Q: How can a small protein hold a surface where greasy patches sit right beside charges of both signs? That is the problem posed by this site on SoxS, a protein from Hyphomicrobiales. The binder is a 63-residue minibinder. The two starting sequences are:
Target, SoxS (possibly one domain of it): MFHSRSCPWCAAWDRDIGPVYGKTPEGRLLTLRRVDADRSTDGGVRLSRPVDVTPTFVIVACGREVGRITGYPGEDHFWGLLGIEIERLRTTLATKC
Binder, starting design: SNYEFSEEGIELFLRAAKELHRRKGVPIPESMVYTQYHKYLQQNGPVESVEDAYEFLERKYAQ

This is the structural model for those sequences.
């Protein structure tokens, strides 16, 4: 999760999803790492394109971007988008580095 | 904000979600059940029964 300090939608995600993320099947599969976008442009990840919106959720496999959710569209849509990405990436996420 | 997520509370919500699906055909993804349990916890404190969890989920997903 790329975030910034003055980011209302980052705060909304932290309120809605943050407290439960690590307890969900999705959160156990994809461990959350936070990147301060004001201090780092790529968070040590080989990005497919720059992060220019916060929040942005970059899905990483073997140190590279394999998927992305740009913005926070609310809780229902967030889980829906993440589920679509996980299904698309199932083989990629299962591959050892 | 002061109430902790509990195994007992989430279990009541998961059971309520299954019952809502059985009774009204409304499927709720597990991640959404976790999210709704957290909302309930912040608004009301610890959940005490499956019936209370069922009513909370029903208000959002089935009218």
């Amino acid at each position: 999760m790329f975030h910034s300090r003055s980011c209302p939608w980052c705060a909304a995600w932290d309120r809605d999803i943050g407290p439960v993320y690590g307890k969900t099947p999705e959160g156990r599969l994809l461990t959350l790492r936070r990147v301060d976008a004001d201090r780092s442009t790529d968070g040590g990840v080989r990005l497919s394109r720059p992060v220019d919106v916060t929040p942005t959720f970059v899905i990483v496999a073997c140190g590279r971007e394999v998927g992305r959710i740009t913005g926070y569209p609310g809780e229902d849509h967030f889980w829906g988008l993440l589920g679509i990405e996980i299904e698309r990436l199932r083989t990629t996420l299962a591959t050892k580095c | 904000s002061n109430y902790e997520f509990s195994e007992e509370g989430i279990e009541l919500f998961l059971r309520a979600a299954k019952e809502l699906h059985r009774r009204k055909g409304v499927p709720i993804p597990e991640s959404m059940v976790y999210t709704q349990y957290h909302k309930y916890l912040q608004q009301n404190g610890p959940v005490e029964s499956v019936e209370d969890a069922y009513e909370f989920l029903e208000r959002k997903y089935a009218q």
What does each part of the site ask for?

A: The target's Pro19, Val20, Pro25 and Trp79 offer nonpolar surface, which suits carbon-rich or aromatic side chains. Around them lie acidic Asp16, Glu26, Glu75 and Asp76, which suit positive charge or hydrogen bonding, and basic Lys23, which can pair with an acid or lie against an aromatic ring. The binder meets this surface mostly with its helix 2, helped by a loop near its start and by helix 3. All structures and binding outcomes discussed here are computed by models; none has been measured.

Q: Trial 1 is Thr35Phe. Thr35, on the binder's helix 2, rests against the target's Glu75 and hydrogen-bonds to its Trp79. What happens when an aromatic ring replaces it?

A: The variant ranks far lower than the starting design, which remains the incumbent. The model no longer settles on a reliable placement, so Phe35 has no contacts to interpret. Phe is much larger than Thr and cannot hydrogen-bond through its side chain, which may be why it doesn't suit this spot.

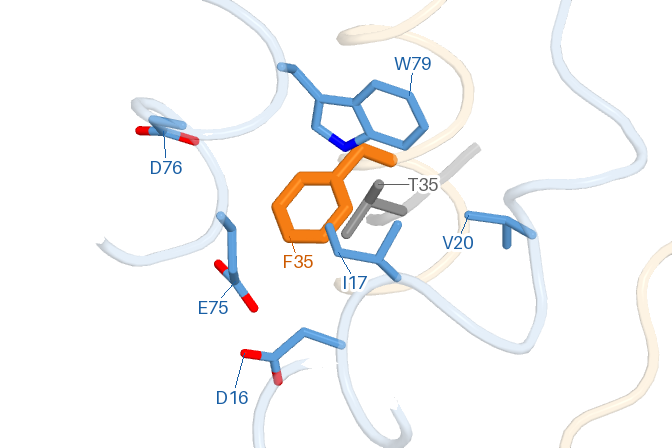
Trial 1, Thr35Phe, with the old side chain in gray, the new one in orange and the target's Asp16, Ile17, Val20, Glu75, Asp76 and Trp79 in blue. Dashes in these pictures mark polar contacts in a single prediction; the description keeps to bonds found in a majority of the models.

Q: Trial 2 is Pro29Ser. Pro29 is in the loop just before helix 2 and has no steady contact with the target. Does the substitution matter?

A: It ranks higher, and Pro29Ser becomes the incumbent. Ser29 doesn't touch the target either. Elsewhere, the binder's Tyr61 now lies against the target's Asp76, while Met32 loses its contact with Asp76 and Gln36 its hydrogen bond to Glu75. These mixed changes don't clearly explain the predicted gain.

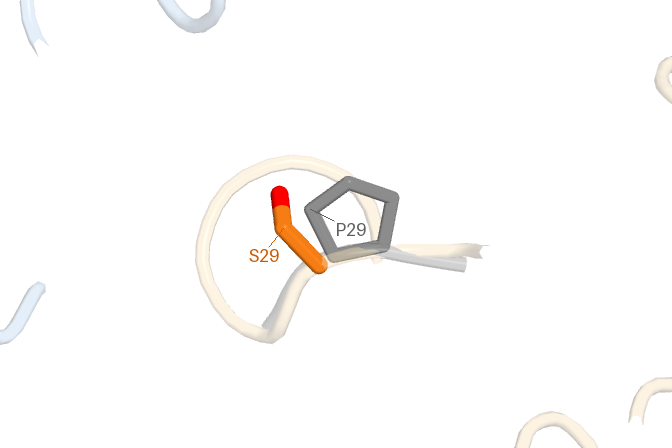
Trial 2, Pro29Ser, with no target residue close enough to be drawn.

Q: Trial 3 is Phe5Glu. Phe5, in the binder's first loop, covers the target's Val20 and Lys23. Could an acid do better beside that lysine?

A: The model expects a weaker binder, so the Pro29Ser design stays the incumbent. Glu5 does form a salt bridge with the target's Lys23, and Gln36 regains its hydrogen bond to Glu75, but the contact with Val20 is gone. Probably the new charge pair doesn't repay the lost nonpolar contact.

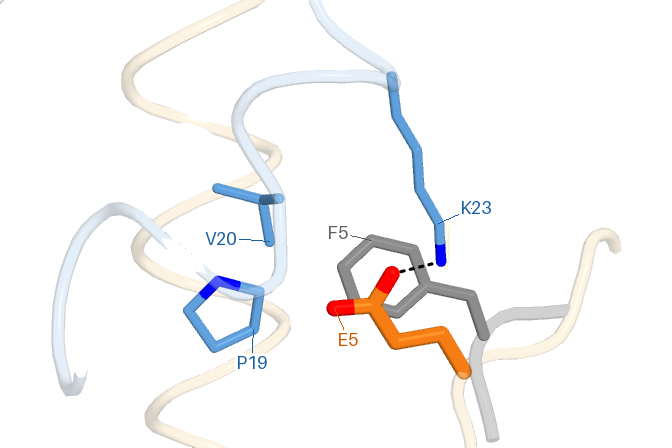
Trial 3, Phe5Glu, with the target's Pro19, Val20 and Lys23.

Q: Trial 4 is Lys60Leu. In the incumbent, Lys60 on helix 3 forms salt bridges with the target's Glu75 and Asp76. What does a nonpolar side chain do there?

A: It brings a predicted loss, and the incumbent is unchanged. Leu60 has no steady contact with the target, although Met32 moves back against Asp76. The likely reason is that Leu has no charge to offer two acids.

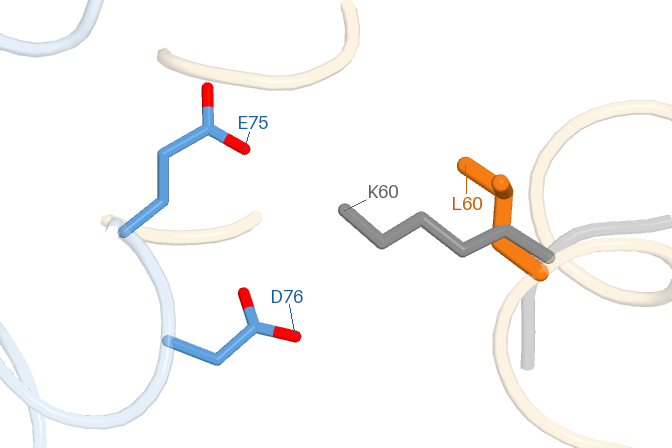
Trial 4, Lys60Leu, with the target's Glu75 and Asp76.

Q: Trial 5 is Ser31Asp. Ser31, on helix 2, sits against the target's Thr24 and Trp79 and hydrogen-bonds to Glu26. How does Asp fare?

A: Far lower in the ranking; the incumbent holds. No dependable pose emerges, so there are no new contacts to read. Asp is bulkier than Ser and puts a negative charge near the target's Glu26, and either could be the trouble.

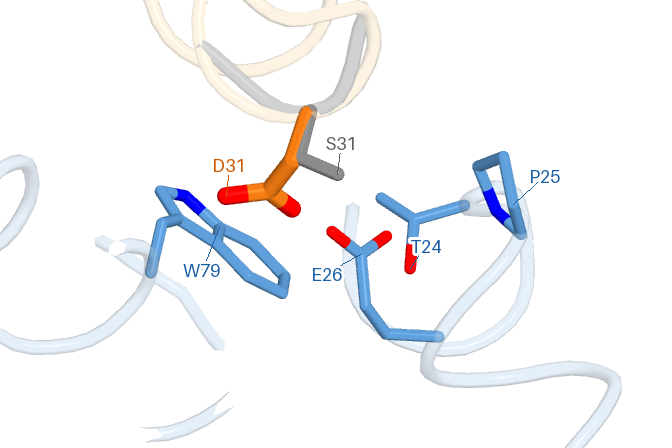
Trial 5, Ser31Asp, laid onto the earlier design's pose, with the target's Thr24, Pro25, Glu26 and Trp79.

Q: Trial 6 is Ser31Glu, at the same position, with the same Ser31 contacts at stake. Does a longer acid change the picture?

A: No. Glu31 is also expected to be a much weaker binder, again without a trustworthy pose, and the incumbent stays. The result fits the same two suspicions, added size and negative charge beside an acid, without separating them.

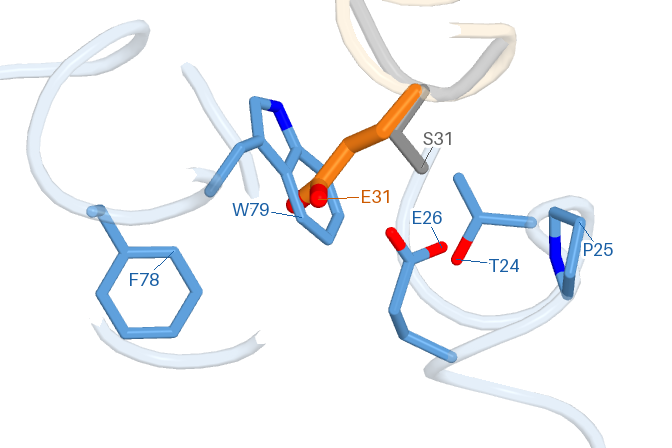
Trial 6, Ser31Glu, laid onto the earlier design's pose, with the target's Thr24, Pro25, Glu26, Phe78 and Trp79.

Q: Trial 7 is Lys39Arg. Lys39, on helix 2, forms a salt bridge with the target's Glu75. Does it matter which basic residue does this?

A: Hardly, by this prediction: the two designs rank about level, and the incumbent is kept. Arg39 holds the salt bridge with Glu75 and adds one with Asp16, while Gln36 regains its hydrogen bond to Glu75. Both side chains are positively charged, which may be what counts here; the extra contacts bring no visible benefit.

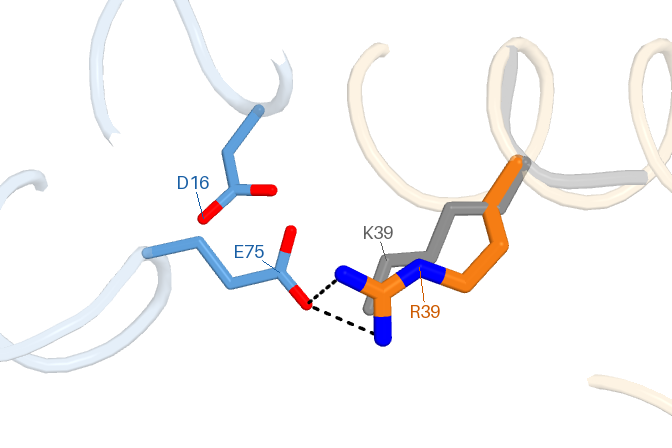
Trial 7, Lys39Arg, with the target's Asp16 and Glu75.

Q: Trial 8 is Tyr61Leu. Tyr61, on helix 3, lies against the target's Asp76 and hydrogen-bonds to it. What if the side chain becomes purely nonpolar?

A: The variant drops far down the ranking and is not carried forward. Leu61 has no steady target contact, and neighboring Lys60 loses its salt bridges with Glu75 and Asp76. Met32 and Gln36 pick up contacts with Asp76 and Glu75 respectively, evidently too little to compensate. Leu cannot hydrogen-bond to an acid through its side chain, a plausible part of the loss.

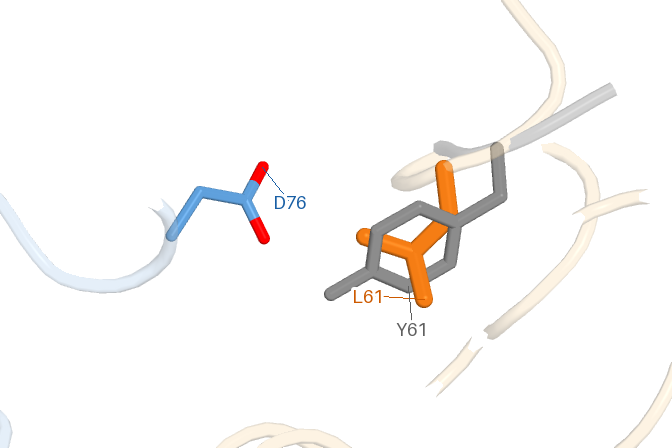
Trial 8, Tyr61Leu, with the target's Asp76.

Q: Trial 9 is Met32Lys. In the incumbent, Met32 on helix 2 makes only marginal contact with the target's Asp76 and Trp79. What does a charged side chain do?

A: It ranks higher, so the incumbent now carries Pro29Ser/Met32Lys. Lys32 lies more firmly against both Asp76 and Trp79. Gln36 hydrogen-bonds to Glu75 again, and the His38 side chain reaches the backbone of the target's Arg15. A positive charge near Asp76 is a likely contributor to the predicted gain, though no salt bridge appears.

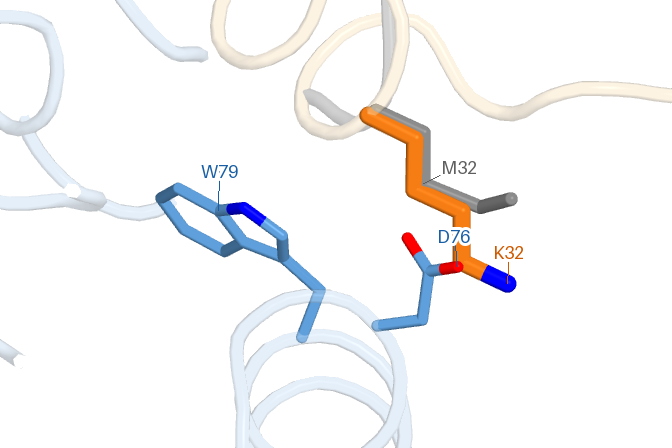
Trial 9, Met32Lys, with the target's Asp76 and Trp79.

Q: Trial 10 is Tyr34Trp. Tyr34, on helix 2, covers the target's Val20, Lys23 and Thr24. Is a different aromatic residue any different here?

A: It is expected to be a stronger binder, and the incumbent becomes Pro29Ser/Met32Lys/Tyr34Trp. Trp34 touches the same three residues, while Phe5 shifts from Lys23 toward Pro19. The larger aromatic surface of Trp may account for the gain.

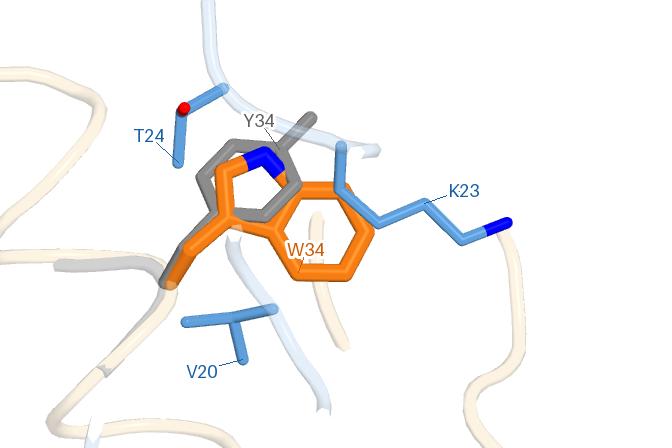
Trial 10, Tyr34Trp, with the target's Val20, Lys23 and Thr24.

Q: Trial 11 is Lys60Ser. Lys60 still bridges the target's Glu75 and Asp76. Can a small polar residue stand in?

A: The prediction is a large loss, and the incumbent stands. Ser60 makes no steady target contact. Lys32 gains a salt bridge with Asp76 but gives up its packing there and on Trp79, and Gln36 loses Glu75. As with Leu60, the missing positive charge is the simplest explanation.

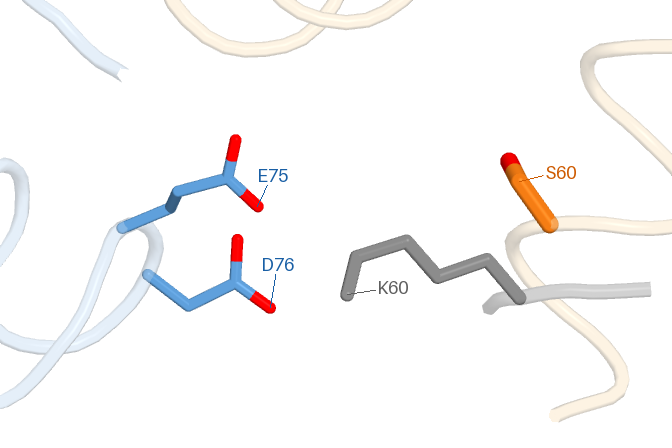
Trial 11, Lys60Ser, with the target's Glu75 and Asp76.

Q: Trial 12 is His38Phe. His38, on helix 2, rests on the target's Pro19 and Val20. Does a fully nonpolar ring suit them better?

A: It ranks lower, leaving the incumbent in place. Phe38 still rests on both Pro19 and Val20, so the listed contacts don't explain the result.

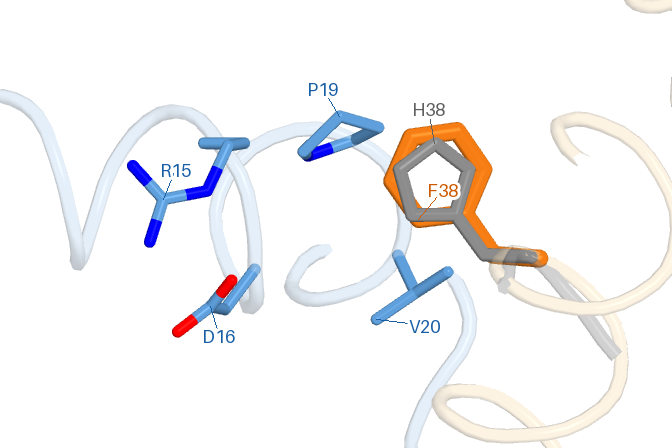
Trial 12, His38Phe, with the target's Arg15, Asp16, Pro19 and Val20.

Q: Trial 13 is Ser31Met. Ser31 keeps its contacts with the target's Thr24 and Trp79 and its hydrogen bond to Glu26. What does an uncharged but longer side chain do?

A: It ranks far lower, with no reliable pose, and the incumbent is retained. Met carries no charge, so charge repulsion cannot be the whole story at this position. Size is the suspicion that fits Asp, Glu and Met alike.

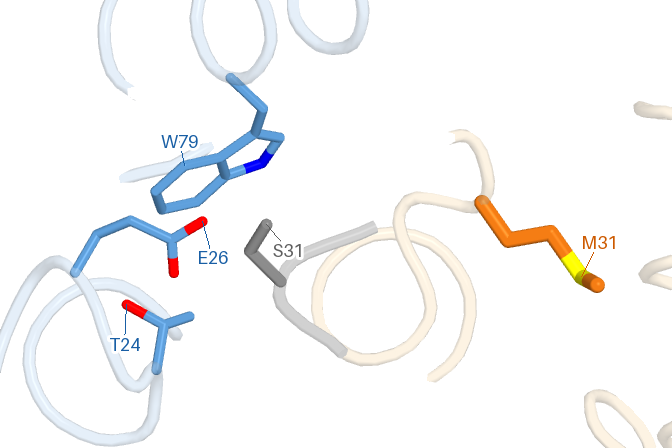
Trial 13, Ser31Met, laid onto the earlier design's pose, with the target's Thr24, Glu26 and Trp79.

Q: Trial 14 is Trp34Asp. Trp34 covers the target's Val20, Lys23 and Thr24. Might an acid pair with that lysine instead?

A: The model predicts a severe loss and finds no convincing pose, so Trp34 stays in the incumbent. Asp gives up the broad aromatic surface, and the chance of pairing with Lys23 apparently doesn't make up for it.

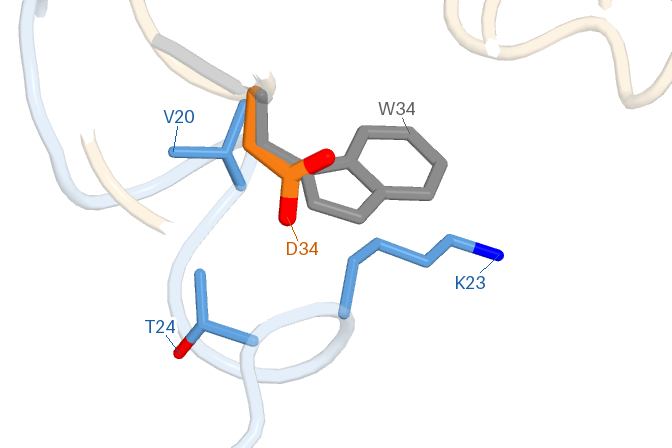
Trial 14, Trp34Asp, laid onto the earlier design's pose, with the target's Val20, Lys23 and Thr24.

Q: Trial 15 is Lys60Ile. The salt bridges from Lys60 to the target's Glu75 and Asp76 are again at stake. How does a branched nonpolar residue compare?

A: It is expected to be a weaker binder, and the incumbent remains. Ile60 has no steady target contact, and Gln36 loses its hydrogen bond to Glu75. Loss of the positive charge fits this result, as it does those for Leu and Ser.

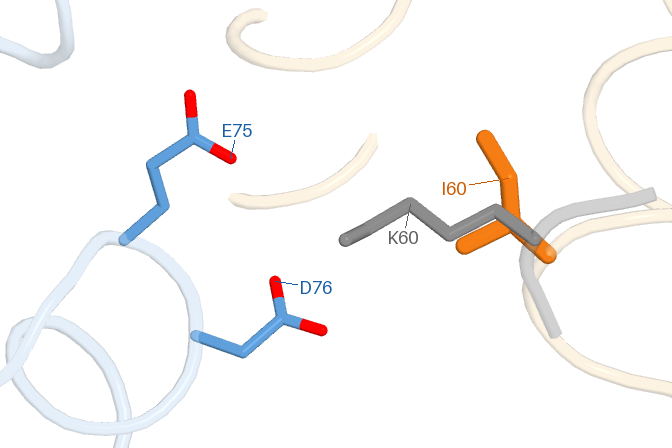
Trial 15, Lys60Ile, with the target's Glu75 and Asp76.

Q: Trial 16 is Tyr61Lys. Tyr61 lies against the target's Asp76 and hydrogen-bonds to it. Would a positive charge serve that acid better?

A: This one ranks far lower, and the incumbent is kept. Lys61 finds no steady target contact, and Lys60 loses both salt bridges. Charge alone evidently doesn't replace Tyr here; its aromatic ring may matter.

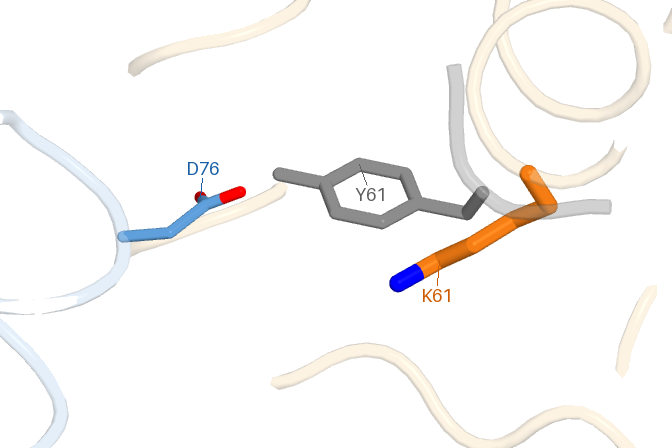
Trial 16, Tyr61Lys, with the target's Asp76.

Q: Trial 17 is His38Ile. His38 rests on the target's Pro19 and Val20. What does a nonpolar side chain without a ring do?

A: It brings a large predicted loss, so the incumbent is unchanged. Ile38 keeps Val20 but loses Pro19, while the Gln42 side chain gains a hydrogen bond to the backbone of Arg15. The smaller reach of Ile may explain the lost contact.

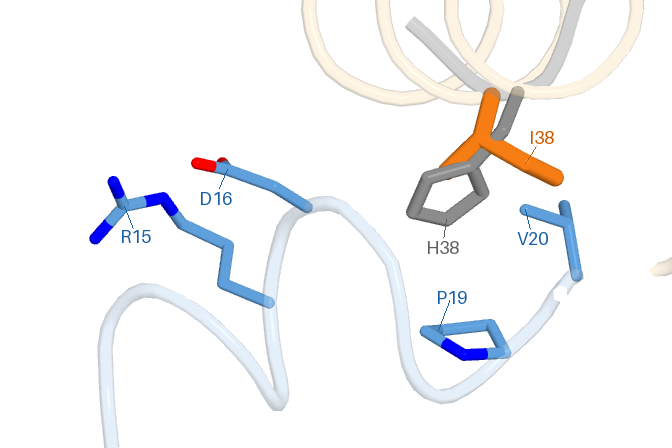
Trial 17, His38Ile, with the target's Arg15, Asp16, Pro19 and Val20.

Q: Which design is the overall best, then?

A: The one set at trial 10, carrying Pro29Ser/Met32Lys/Tyr34Trp. It ranks far higher than the starting design, and its modelled interface is a confident one.
Final design: SNYEFSEEGIELFLRAAKELHRRKGVPISESKVWTQYHKYLQQNGPVESVEDAYEFLERKYAQ

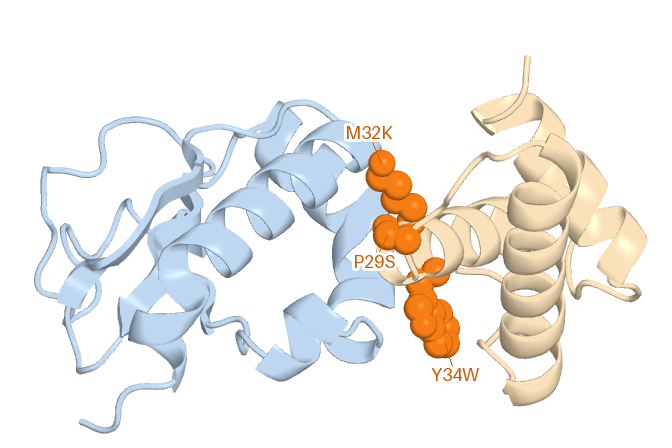
The whole final complex, with the target in pale blue, the binder in pale orange and the side chains that differ from the start as orange spheres.

Q: What does this target want from a binder?

A: The predictions favor a broad aromatic at position 34 over the target's Val20, Lys23 and Thr24, with Trp ahead of Tyr, and Phe at position 5 against Pro19 and Val20. Acids at either place rank lower, despite the nearby Lys23. At position 38, His is preferred to Phe or Ile, for reasons the contacts only partly show.

Facing the target's Glu75 and Asp76, they favor Lys at 60, where Leu, Ile and Ser all lose the salt bridges, and a basic residue at 39, where Lys and Arg are about equal. Lys at 32 outranks Met beside Asp76 and Trp79. Tyr61 also meets Asp76, and neither Leu nor Lys replaces it.

Near the target's Trp79, small residues are favored: Ser at 31, where Asp, Glu and Met all fail badly in the model, and Thr at 35, where only Phe was tried. Position 29 is a reminder that a residue without target contacts can still shift the prediction, here toward Ser over Pro, for no clear reason.